Designing a nanobody against a GCN5-like N-acetyltransferase

An arginine projects from a helix of the target, a GCN5-like N-acetyltransferase from Burkholderiales, offering a long aliphatic stem and a charged tip rich in hydrogen-bond donors. The site spreads from there over neighbouring helices and loops to the end of the chain. The binder is a 114-residue nanobody (VHH), numbered sequentially rather than by an antibody scheme.

Target sequence: MATCCDVFCVLGSERERMTVLMLRPPVAADYAAVATWIPDAAACVRWAGPQLAYPFDAGALPQLLAVEHGASYALCGAHGALLGFGQYRLRQPGTAHLCRIIVAPEARGQGMGKALCRLLIDEASRATAADAVTLRVYRDNLAAYALYLELGFVPTDEEADAEALMMKLTLKA

Starting nanobody: DVQLQESGGGLVQAGGSLRLSCAASGSIFDFSWLGWWRQAPGKEREFVARILLTGYTKLADSVKGRFTISIDSAENTLALQMNRLKPEDTAVYYCFAKSGNEYWGQGTQVTVSS

A model of the two together, with the target as the first chain:
């Protein structure tokens, strides 16, 4: 099995040790772990949208989270530790959409969200030939918004509402 | 404070090759993607090639099969190998990097004589 990314620096300095992070298809144990990361109905709506009922059966998550014209991924470290989860789906020809992005609670604040998004952007572009990537972010999630700005996403007027923004990264100017 | 500097441009006969390099003052792995653009006299700047950090590339149709974009992580450089050059490839070539900001090099002239 070929790895998606054999070497990927999640730290910004050549002097720091590189942590090899990769995406792989999720297995049942990954979904079970992800289910434990969702503590209540409000968190579930923010992560997966209002169409995913809470409480949910962790064994049903693969079906409940199924995306048409897309894929689900587990973010794993060099030793196989599950660090996060996310999806892409084709939004329209040339544009992929990232969704249901979440980092394991114990891995938060360590750059895993940025690494997960960068890997999802690359994989979505590879799989769909997209030249643009979109995502939604809650307006009050200032940390995620700043992270997406650092990656080059900019807010758009598309599908914005009182609680959330659509943001877009172009991969071809 | 990120600086991009191109090198490797020059005059070459049609059918020849050139290799452009772009050095970055910070780690090239801090960007979301990197690429090359070019601008011929009197024309708009046009896309040539891009590379994502995992090594996945895209090239403009006009250069597919002739140009190759790559990253040299040891040298912290972005490269463009240009083979089977044509007079219509004559342009100033710009290194580009995308993150929260857009960074452009100053450009390097490539001139392909017939």
């Amino acid at each position: 099995m070929a790895t998606c990314c054999d070497v990927f620096c999640v730290l910004g300095s050549e002097r720091e040790r590189m942590t090899v992070l990769m995406l792989r298809p999720p297995v049942a144990a990954d979904y079970a772990a992800v289910a434990t990361w969702i503590p209540d109905a409000a968190a579930c709506v923010r992560w997966a949208g209002p169409q995913l009922a809470y409480p949910f059966d962790a064994g049903a998550l693969p079906q409940l989270l199924a995306v048409e014209h897309g894929a689900s991924y587990a973010l794993c470290g060099a030793h196989g530790a599950l660090l996060g989860f996310g999806q892409y789906r084709l939004r329209q020809p040339g544009t992929a959409h990232l969704c249901r992005i979440i980092v394991a609670p114990e891995a938060r604040g360590q750059g895993m969200g940025k690494a997960l998004c960068r890997l999802l952007i690359d994989e979505a572009s590879r799989a769909t030939a997209a030249d643009a990537v979109t995502l939604r972010v809650y307006r009050d999630n200032l940390a995620a918004y700043a992270l997406y700005l650092e990656l080059g996403f900019v807010p758009t007027d598309e599908e914005a509402d009182a609680e959330a923004l659509m943001m877009k990264l172009t991969l071809k100017a | 404070d990120v600086q991009l500097q191109e090198s490797g441009g020059g005059l070459v006969q049609a059918g020849g090759s050139l290799r452009l390099s772009c050095a970055a003052s910070g780690s090239i792995f801090d960007f979301s993607w990197l690429g090359w653009w070019r601008q011929a006299p009197g024309k708009e700047r046009e896309f040539v090639a891009r590379i994502l950090l995992t090594g996945y590339t895209k090239l403009a149709d006009s250069v597919k099969g002739r140009f190759t974009i790559s990253i040299d992580s040891a040298e912290n450089t972005l490269a463009l190998q240009m083979n089977r050059l044509k007079p219509e490839d004559t342009a100033v070539y710009y290194c580009f990097a995308k993150s929260g900001n857009e960074y452009w090099g100053q450009g390097t002239q490539v001139t392909v004589s017939s």

All structures and binding outcomes here are computational estimates, and none has been measured.

That arginine is the target's Arg118. In the starting model, the nanobody's CDR1 lies by Arg118 and Leu151, CDR2 by Asp122, Ser125 and Asp131, and CDR3 by Glu150 and Gly152. Each trial makes replacements in the best nanobody so far, called the parent, and is compared with it.

1. Would Leu53→Met + Ser99→Arg be preferred over the parent for engaging the target? Prediction: No, the parent binds far better. In the parent, Leu53 of CDR2 rests against the target's Arg118, and Ser99 of CDR3 makes a backbone-to-backbone hydrogen bond with the target's Gly152. The variant cannot be placed on the target with confidence. Methionine trades a branched side chain for a more flexible one, and arginine adds bulk and charge where two backbones meet. Either could be responsible, and neither is kept.

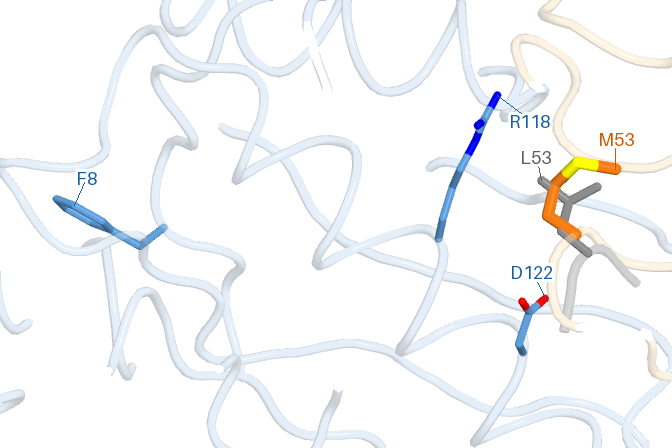
Leu53→Met near the target's Phe8, Arg118 and Asp122, with the old side chain gray, the new one orange and target residues blue. Each close-up shows one of several predicted models, with close polar atoms joined by dashes; only those that persist from model to model count as bonds in the text.

2. Is Leu53→Ser something I'd regret ordering? Prediction: Probably; binding gets far worse. With this replacement alone, the model no longer finds a dependable arrangement of the complex. Leucine can lay a hydrophobic surface against the target's Arg118, whereas serine is short and polar. Losing that packing is a plausible cause, and the starting design remains the parent.

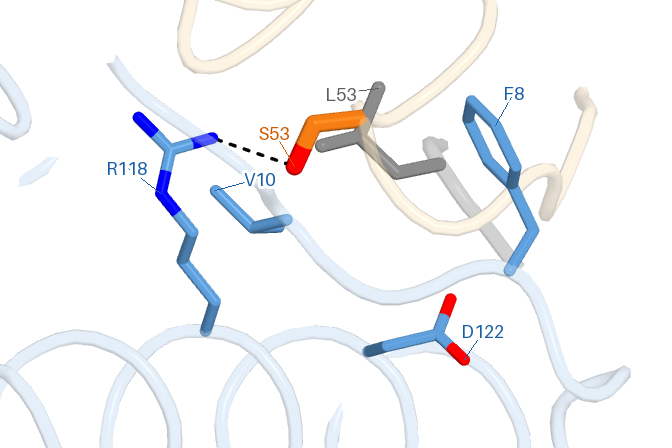
Leu53→Ser with the target's Phe8, Val10, Arg118 and Asp122.

3. Would Phe29→Trp + Gly100→Arg count as affinity maturation? Prediction: Yes, affinity improves. In CDR1, Trp29 keeps the backbone hydrogen bond that phenylalanine makes to the target's Arg118, and its larger ring also packs against the target's Arg15. In CDR3, Arg100 preserves glycine's backbone bond to the target's Glu150 while adding packing against Leu149 and Glu150. Elsewhere, the binder's Trp33 and Phe96 gain contact with the target's Ala173. Both replacements add contact surface without giving up a hydrogen bond, which may explain the gain, though their shares cannot be separated. This variant becomes the parent.

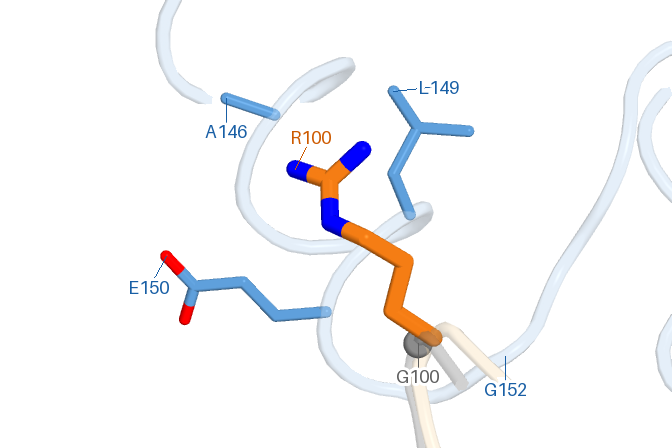
Gly100→Arg with the target's Ala146, Leu149, Glu150 and Gly152.

4. Is Trp29→Ser + Lys98→Leu a gain-of-affinity change? Prediction: No, it reduces affinity. Ser29 retains the backbone bond to the target's Arg118 but loses the ring's contact with Arg15. In CDR3, Lys98 lies along the target's Gly152 and Leu169, whereas the shorter Leu98 only grazes Leu169 and Thr170. The binder's Lys58 also comes close to the target's Lys172, a pairing of like charges. Thinner packing in both loops probably contributes, and the parent stays.

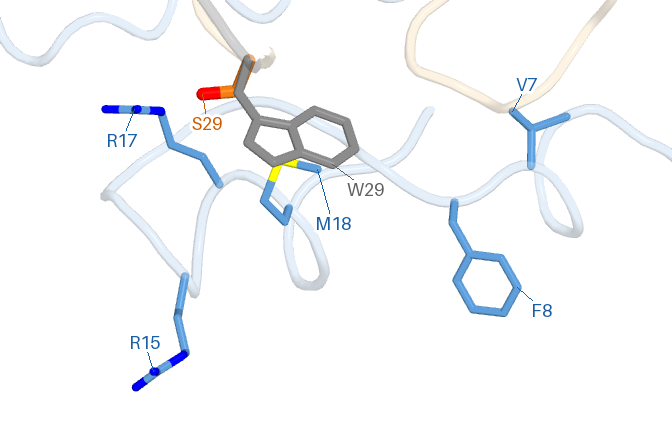
Trp29→Ser with the target's Val7, Phe8, Arg15, Arg17 and Met18.

5. What is the effect of Trp29→Tyr + Ser99→Asn on binding? Prediction: Neutral. Tyr29 does much the same job as tryptophan, packing on the target's Arg15 and bonding through its backbone to Arg118. In this parent, Ser99 only brushes the target's Glu150, Leu151 and Gly152, and asparagine does likewise. The binder's Lys58 again approaches the target's Lys172, this time with no evident net cost. Either aromatic ring seems to suit Arg15, but with no clear gain the parent is retained.

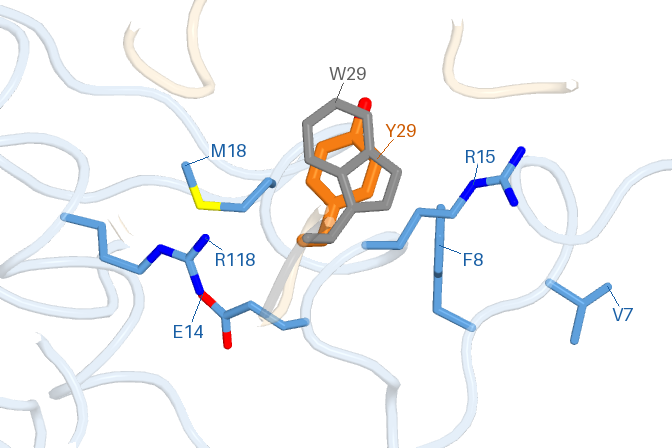
Trp29→Tyr among target residues including Phe8, Arg15, Met18 and Arg118.

6. Does Asp30→Pro strengthen or weaken the complex? Prediction: It weakens it greatly. Asp30, in CDR1, makes a backbone hydrogen bond to the target's Arg118, while the proline variant has no reliable bound model. Proline restricts the backbone and could bend this stretch away from the arginine. It also removes a negative charge near a basic part of the target, so shape and charge are both possible explanations. Asp30 stays.

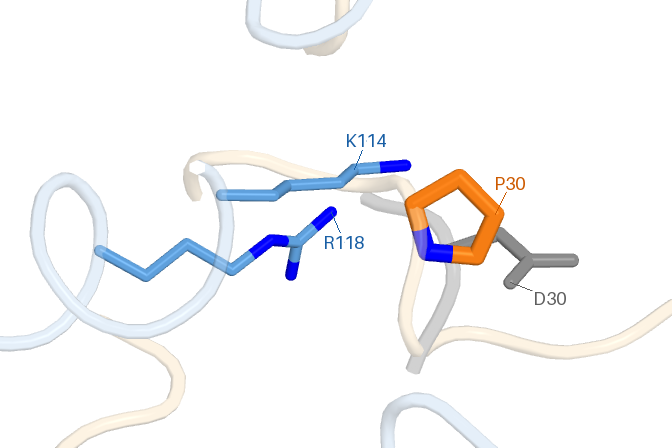
Asp30→Pro, laid onto the parent's pose, with the target's Lys114 and Arg118.

7. Would the Lys58→Ser variant be favored over the parent for engaging the target? Prediction: No, the parent binds better. Lys58, in CDR2, forms a salt bridge with the target's Asp131. Serine has neither the reach nor the charge, and makes no lasting contact. The binder's Arg50 loses its own salt bridge to Asp131 as well, which suggests that the lysine helps hold this whole charged cluster together. Lys58 is kept.

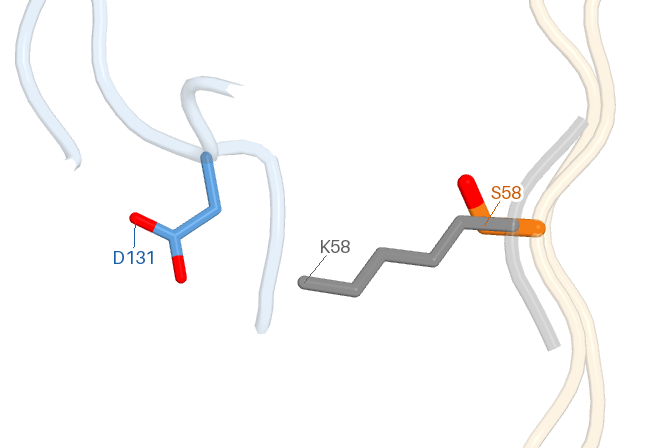
Lys58→Ser with the target's Asp131.

8. Would I regret ordering Trp33→Ile + Arg100→Val? Prediction: Probably; binding is much poorer. Trp33, in CDR1, spreads over the target's Leu171, Lys172 and Ala173 and hydrogen-bonds to the backbone of Thr170. Isoleucine lacks both the broad ring and a side-chain donor. Valine, meanwhile, has little of the reach with which Arg100 covers the target's Leu149 and Glu150. The variant's position on the target is uncertain, and the loss cannot be assigned to one replacement. The parent is unchanged.

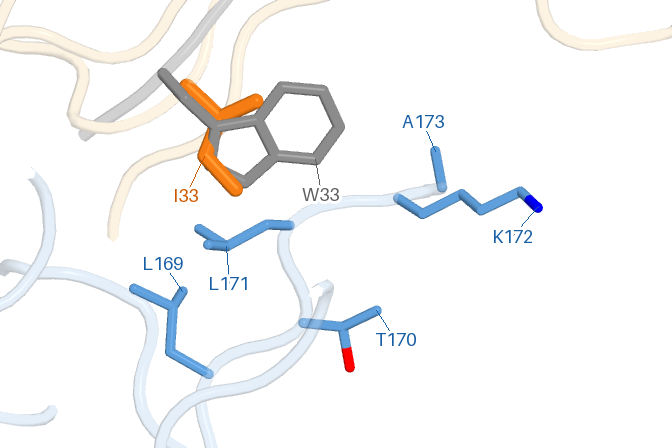
Trp33→Ile, laid onto the parent's pose, with the target's Leu169 through Ala173.

9. Would Asp30→Phe + Leu52→Phe be considered an affinity-maturing change? Prediction: No, it erodes affinity severely. In the parent, Asp30 bonds through its backbone to the target's Arg118, and Leu52 of CDR2 packs against the target's Asp122. No trustworthy complex emerges for the variant. A rigid ring may crowd the space leucine occupies, and phenylalanine at 30 removes the negative charge, as proline does. These possibilities are not separated, and both replacements are dropped.

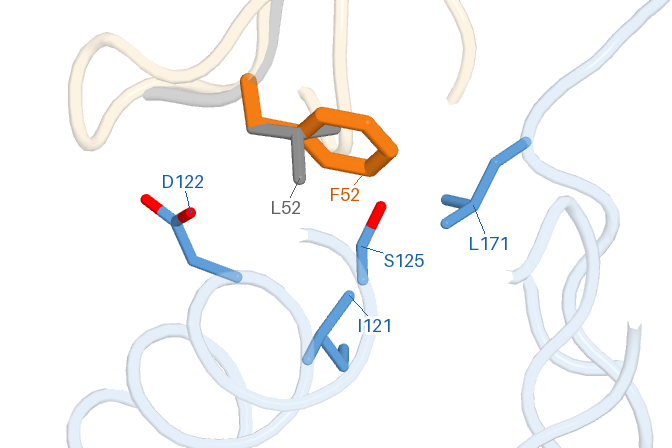
Leu52→Phe, laid onto the parent's pose, with the target's Ile121, Asp122, Ser125 and Leu171.

10. Does Phe31→Trp + Leu52→Pro bring a gain of affinity? Prediction: No, affinity falls sharply. Phe31 is another CDR1 residue whose backbone bonds to the target's Arg118, and a larger ring could shift that backbone. Proline at 52 could distort CDR2 and disturb leucine's packing on the target's Asp122. Since the variant fails to settle convincingly on the target, neither idea can be checked against new contacts. The parent stands.

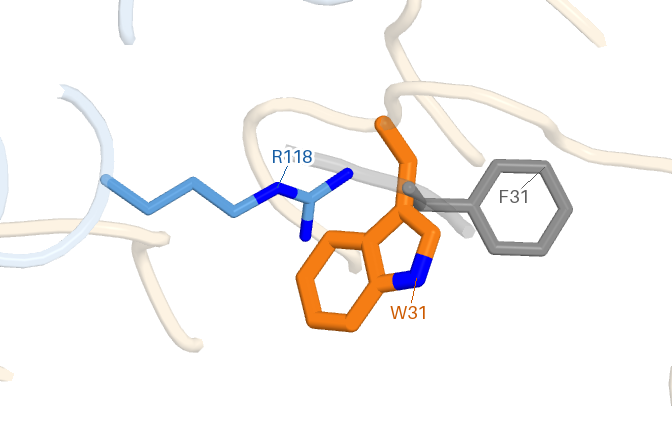
Phe31→Trp, laid onto the parent's pose, with the target's Arg118.

11. What does Ser32→Tyr do for binding? Prediction: Negative, and by a wide margin. Ser32, in CDR1, hydrogen-bonds to the backbone of the target's Leu151. Tyrosine also has a hydroxyl, but carries it at the far end of a ring, probably too far out for the same bond and with too much bulk for the space. The variant yields no credible bound structure and is set aside.

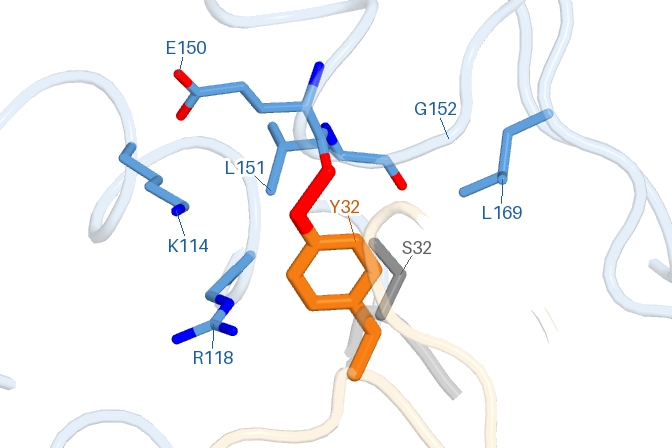
Ser32→Tyr among target residues including Arg118, Glu150, Leu151 and Gly152.

12. Does Arg50→Phe make the complex stronger or weaker? Prediction: Much weaker. Arg50, in CDR2, forms a salt bridge with the target's Asp131, hydrogen-bonds to Ser125 and the backbone of Leu171, and packs on Leu171. Phenylalanine could offer packing, but has no charge or side-chain donor. Its complex cannot be modelled with confidence, consistent with the polar bonds being important. Arg50 remains.

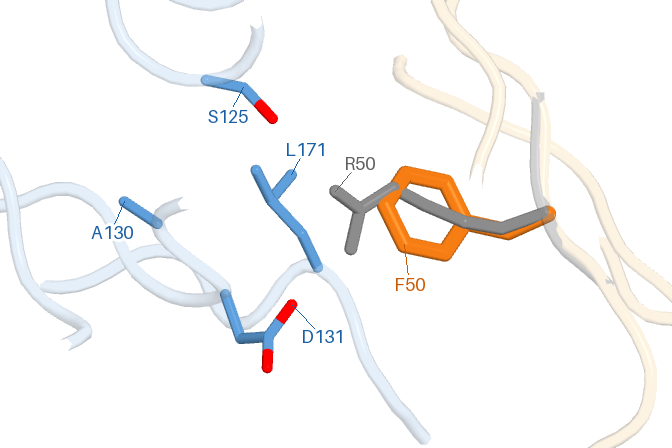
Arg50→Phe, laid onto the parent's pose, with the target's Ser125, Ala130, Asp131 and Leu171.

13. Would Arg50→Leu be preferred over the parent as a partner for the target? Prediction: No, the parent binds far better. Leucine is smaller than phenylalanine and might seem a natural neighbour for the target's Leu171, yet the placement is again unreliable. Both hydrophobic residues leave the target's Asp131 and Ser125 without their partner at position 50, which points to missing polar chemistry more than to an ill-fitting ring. The arginine is kept.

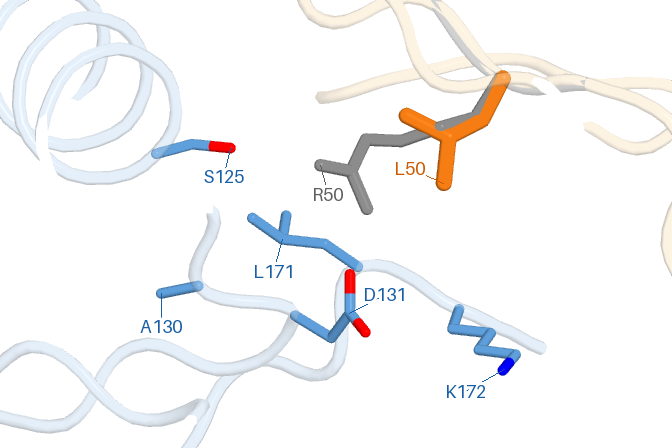
Arg50→Leu, laid onto the parent's pose, with target residues including Ser125, Asp131 and Leu171.

14. Is Tyr56→Asp + Phe96→Tyr an order I'd regret? Prediction: Probably; binding drops steeply. Tyr56, in CDR2, lies against the target's Ser125 and Arg126, and Phe96, in CDR3, against its Ala173. Aspartate might in principle pair with Arg126, but it gives up the ring and brings negative charge toward a helix that also carries Asp122. Tyrosine at 96 adds a hydroxyl that may lack room or a partner. The model offers no firm geometry to distinguish these effects, and neither replacement is carried forward.

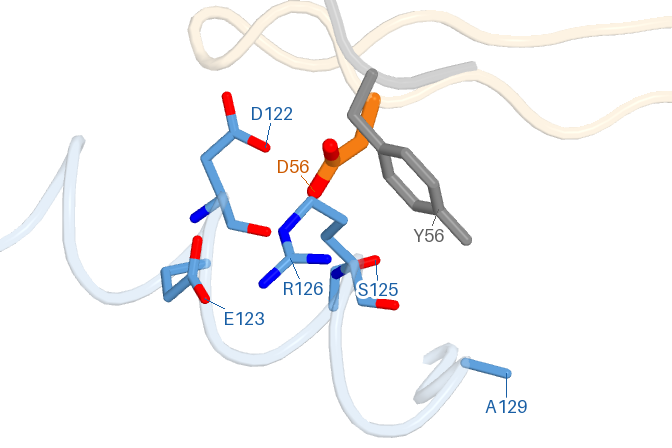
Tyr56→Asp, laid onto the parent's pose, with target residues including Asp122, Ser125 and Arg126.

15. Would Arg100→Thr mature affinity? Prediction: No, it erodes affinity heavily. Thr100 makes a hydrogen bond to the backbone of the target's Leu149, but loses arginine's packing on Leu149 and Glu150 and the backbone-to-backbone bond with Glu150. Glycine makes that bond in the starting design, so a long side chain is not required for it. Threonine, like the valine of trial 8, branches next to the backbone and may disfavor the necessary conformation. Arg100 stays.

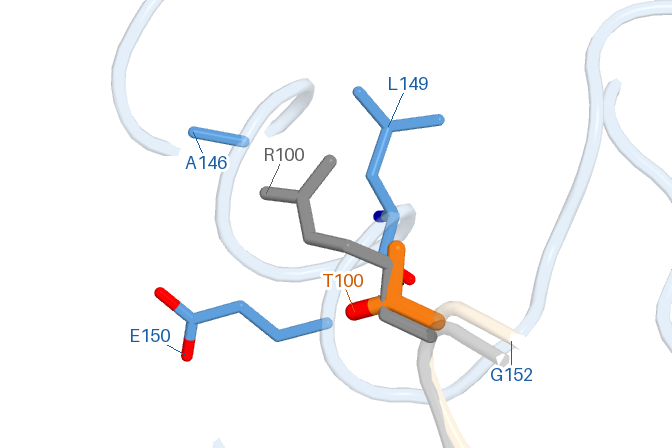
Arg100→Thr with the target's Ala146, Leu149, Glu150 and Gly152.

16. Is Ser32→Thr a gain-of-affinity replacement? Prediction: Yes, affinity improves. Threonine keeps serine's hydrogen bond to the backbone of the target's Leu151, so the contacts alone do not explain the gain. Unlike tyrosine, it holds its hydroxyl at the same short reach, and its extra methyl may steady that group or fill a small gap. This replacement is carried forward.

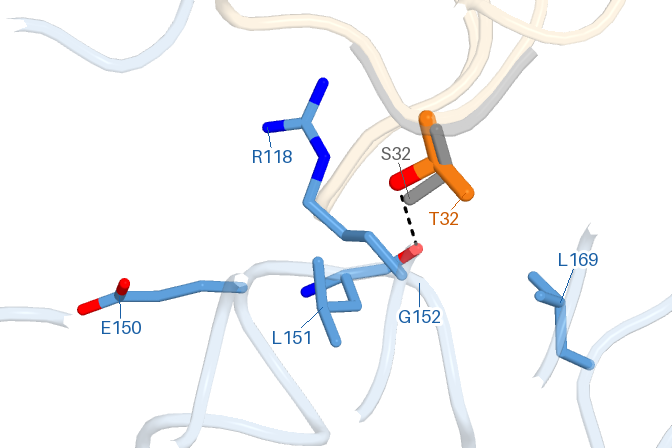
Ser32→Thr with the target's Arg118, Glu150, Leu151, Gly152 and Leu169.

The best design overall carries Phe29→Trp + Ser32→Thr + Gly100→Arg. It is predicted to bind far better than the starting nanobody, and its interface is modelled with confidence.

Final nanobody: DVQLQESGGGLVQAGGSLRLSCAASGSIWDFTWLGWWRQAPGKEREFVARILLTGYTKLADSVKGRFTISIDSAENTLALQMNRLKPEDTAVYYCFAKSRNEYWGQGTQVTVSS

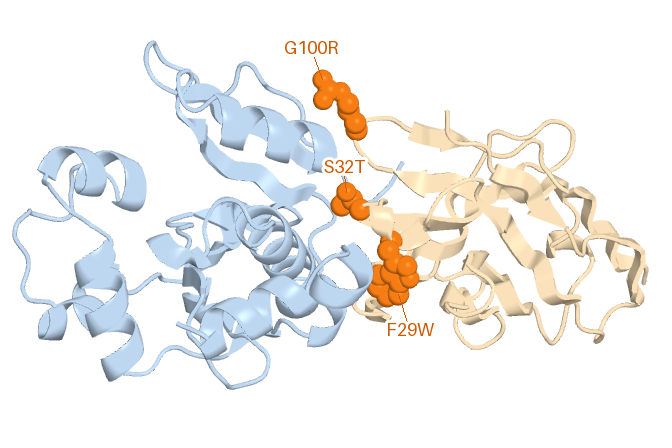
The whole final complex, with the target pale blue, the binder pale orange and side chains that differ from the start as orange spheres.

For this target, the predictions favor a CDR1 whose backbone bonds to Arg118, with tryptophan or tyrosine at binder position 29 against the target's Arg15. Position 32 suits a small hydroxyl side chain, preferably threonine, facing the backbone of Leu151. In CDR2, they favor Arg50 and Lys58 paired with the target's Asp131, and retention of Leu53. In CDR3, they favor Arg100 lying along the target's Leu149 and Glu150 with its backbone bond intact.

The binder's Trp33 and Phe96 at the target's C-terminus, Leu52 and Tyr56 on the helix bearing Asp122, and Lys98 by Gly152 also carry the modelled interface, though each is changed only alongside another residue. Thr54 hydrogen-bonds to the target's Asp122 and is untested. The predictions argue against proline at binder position 30, a bulky ring at 32, hydrophobic replacements at 50, serine at 53 or 58, and short branched side chains at 100.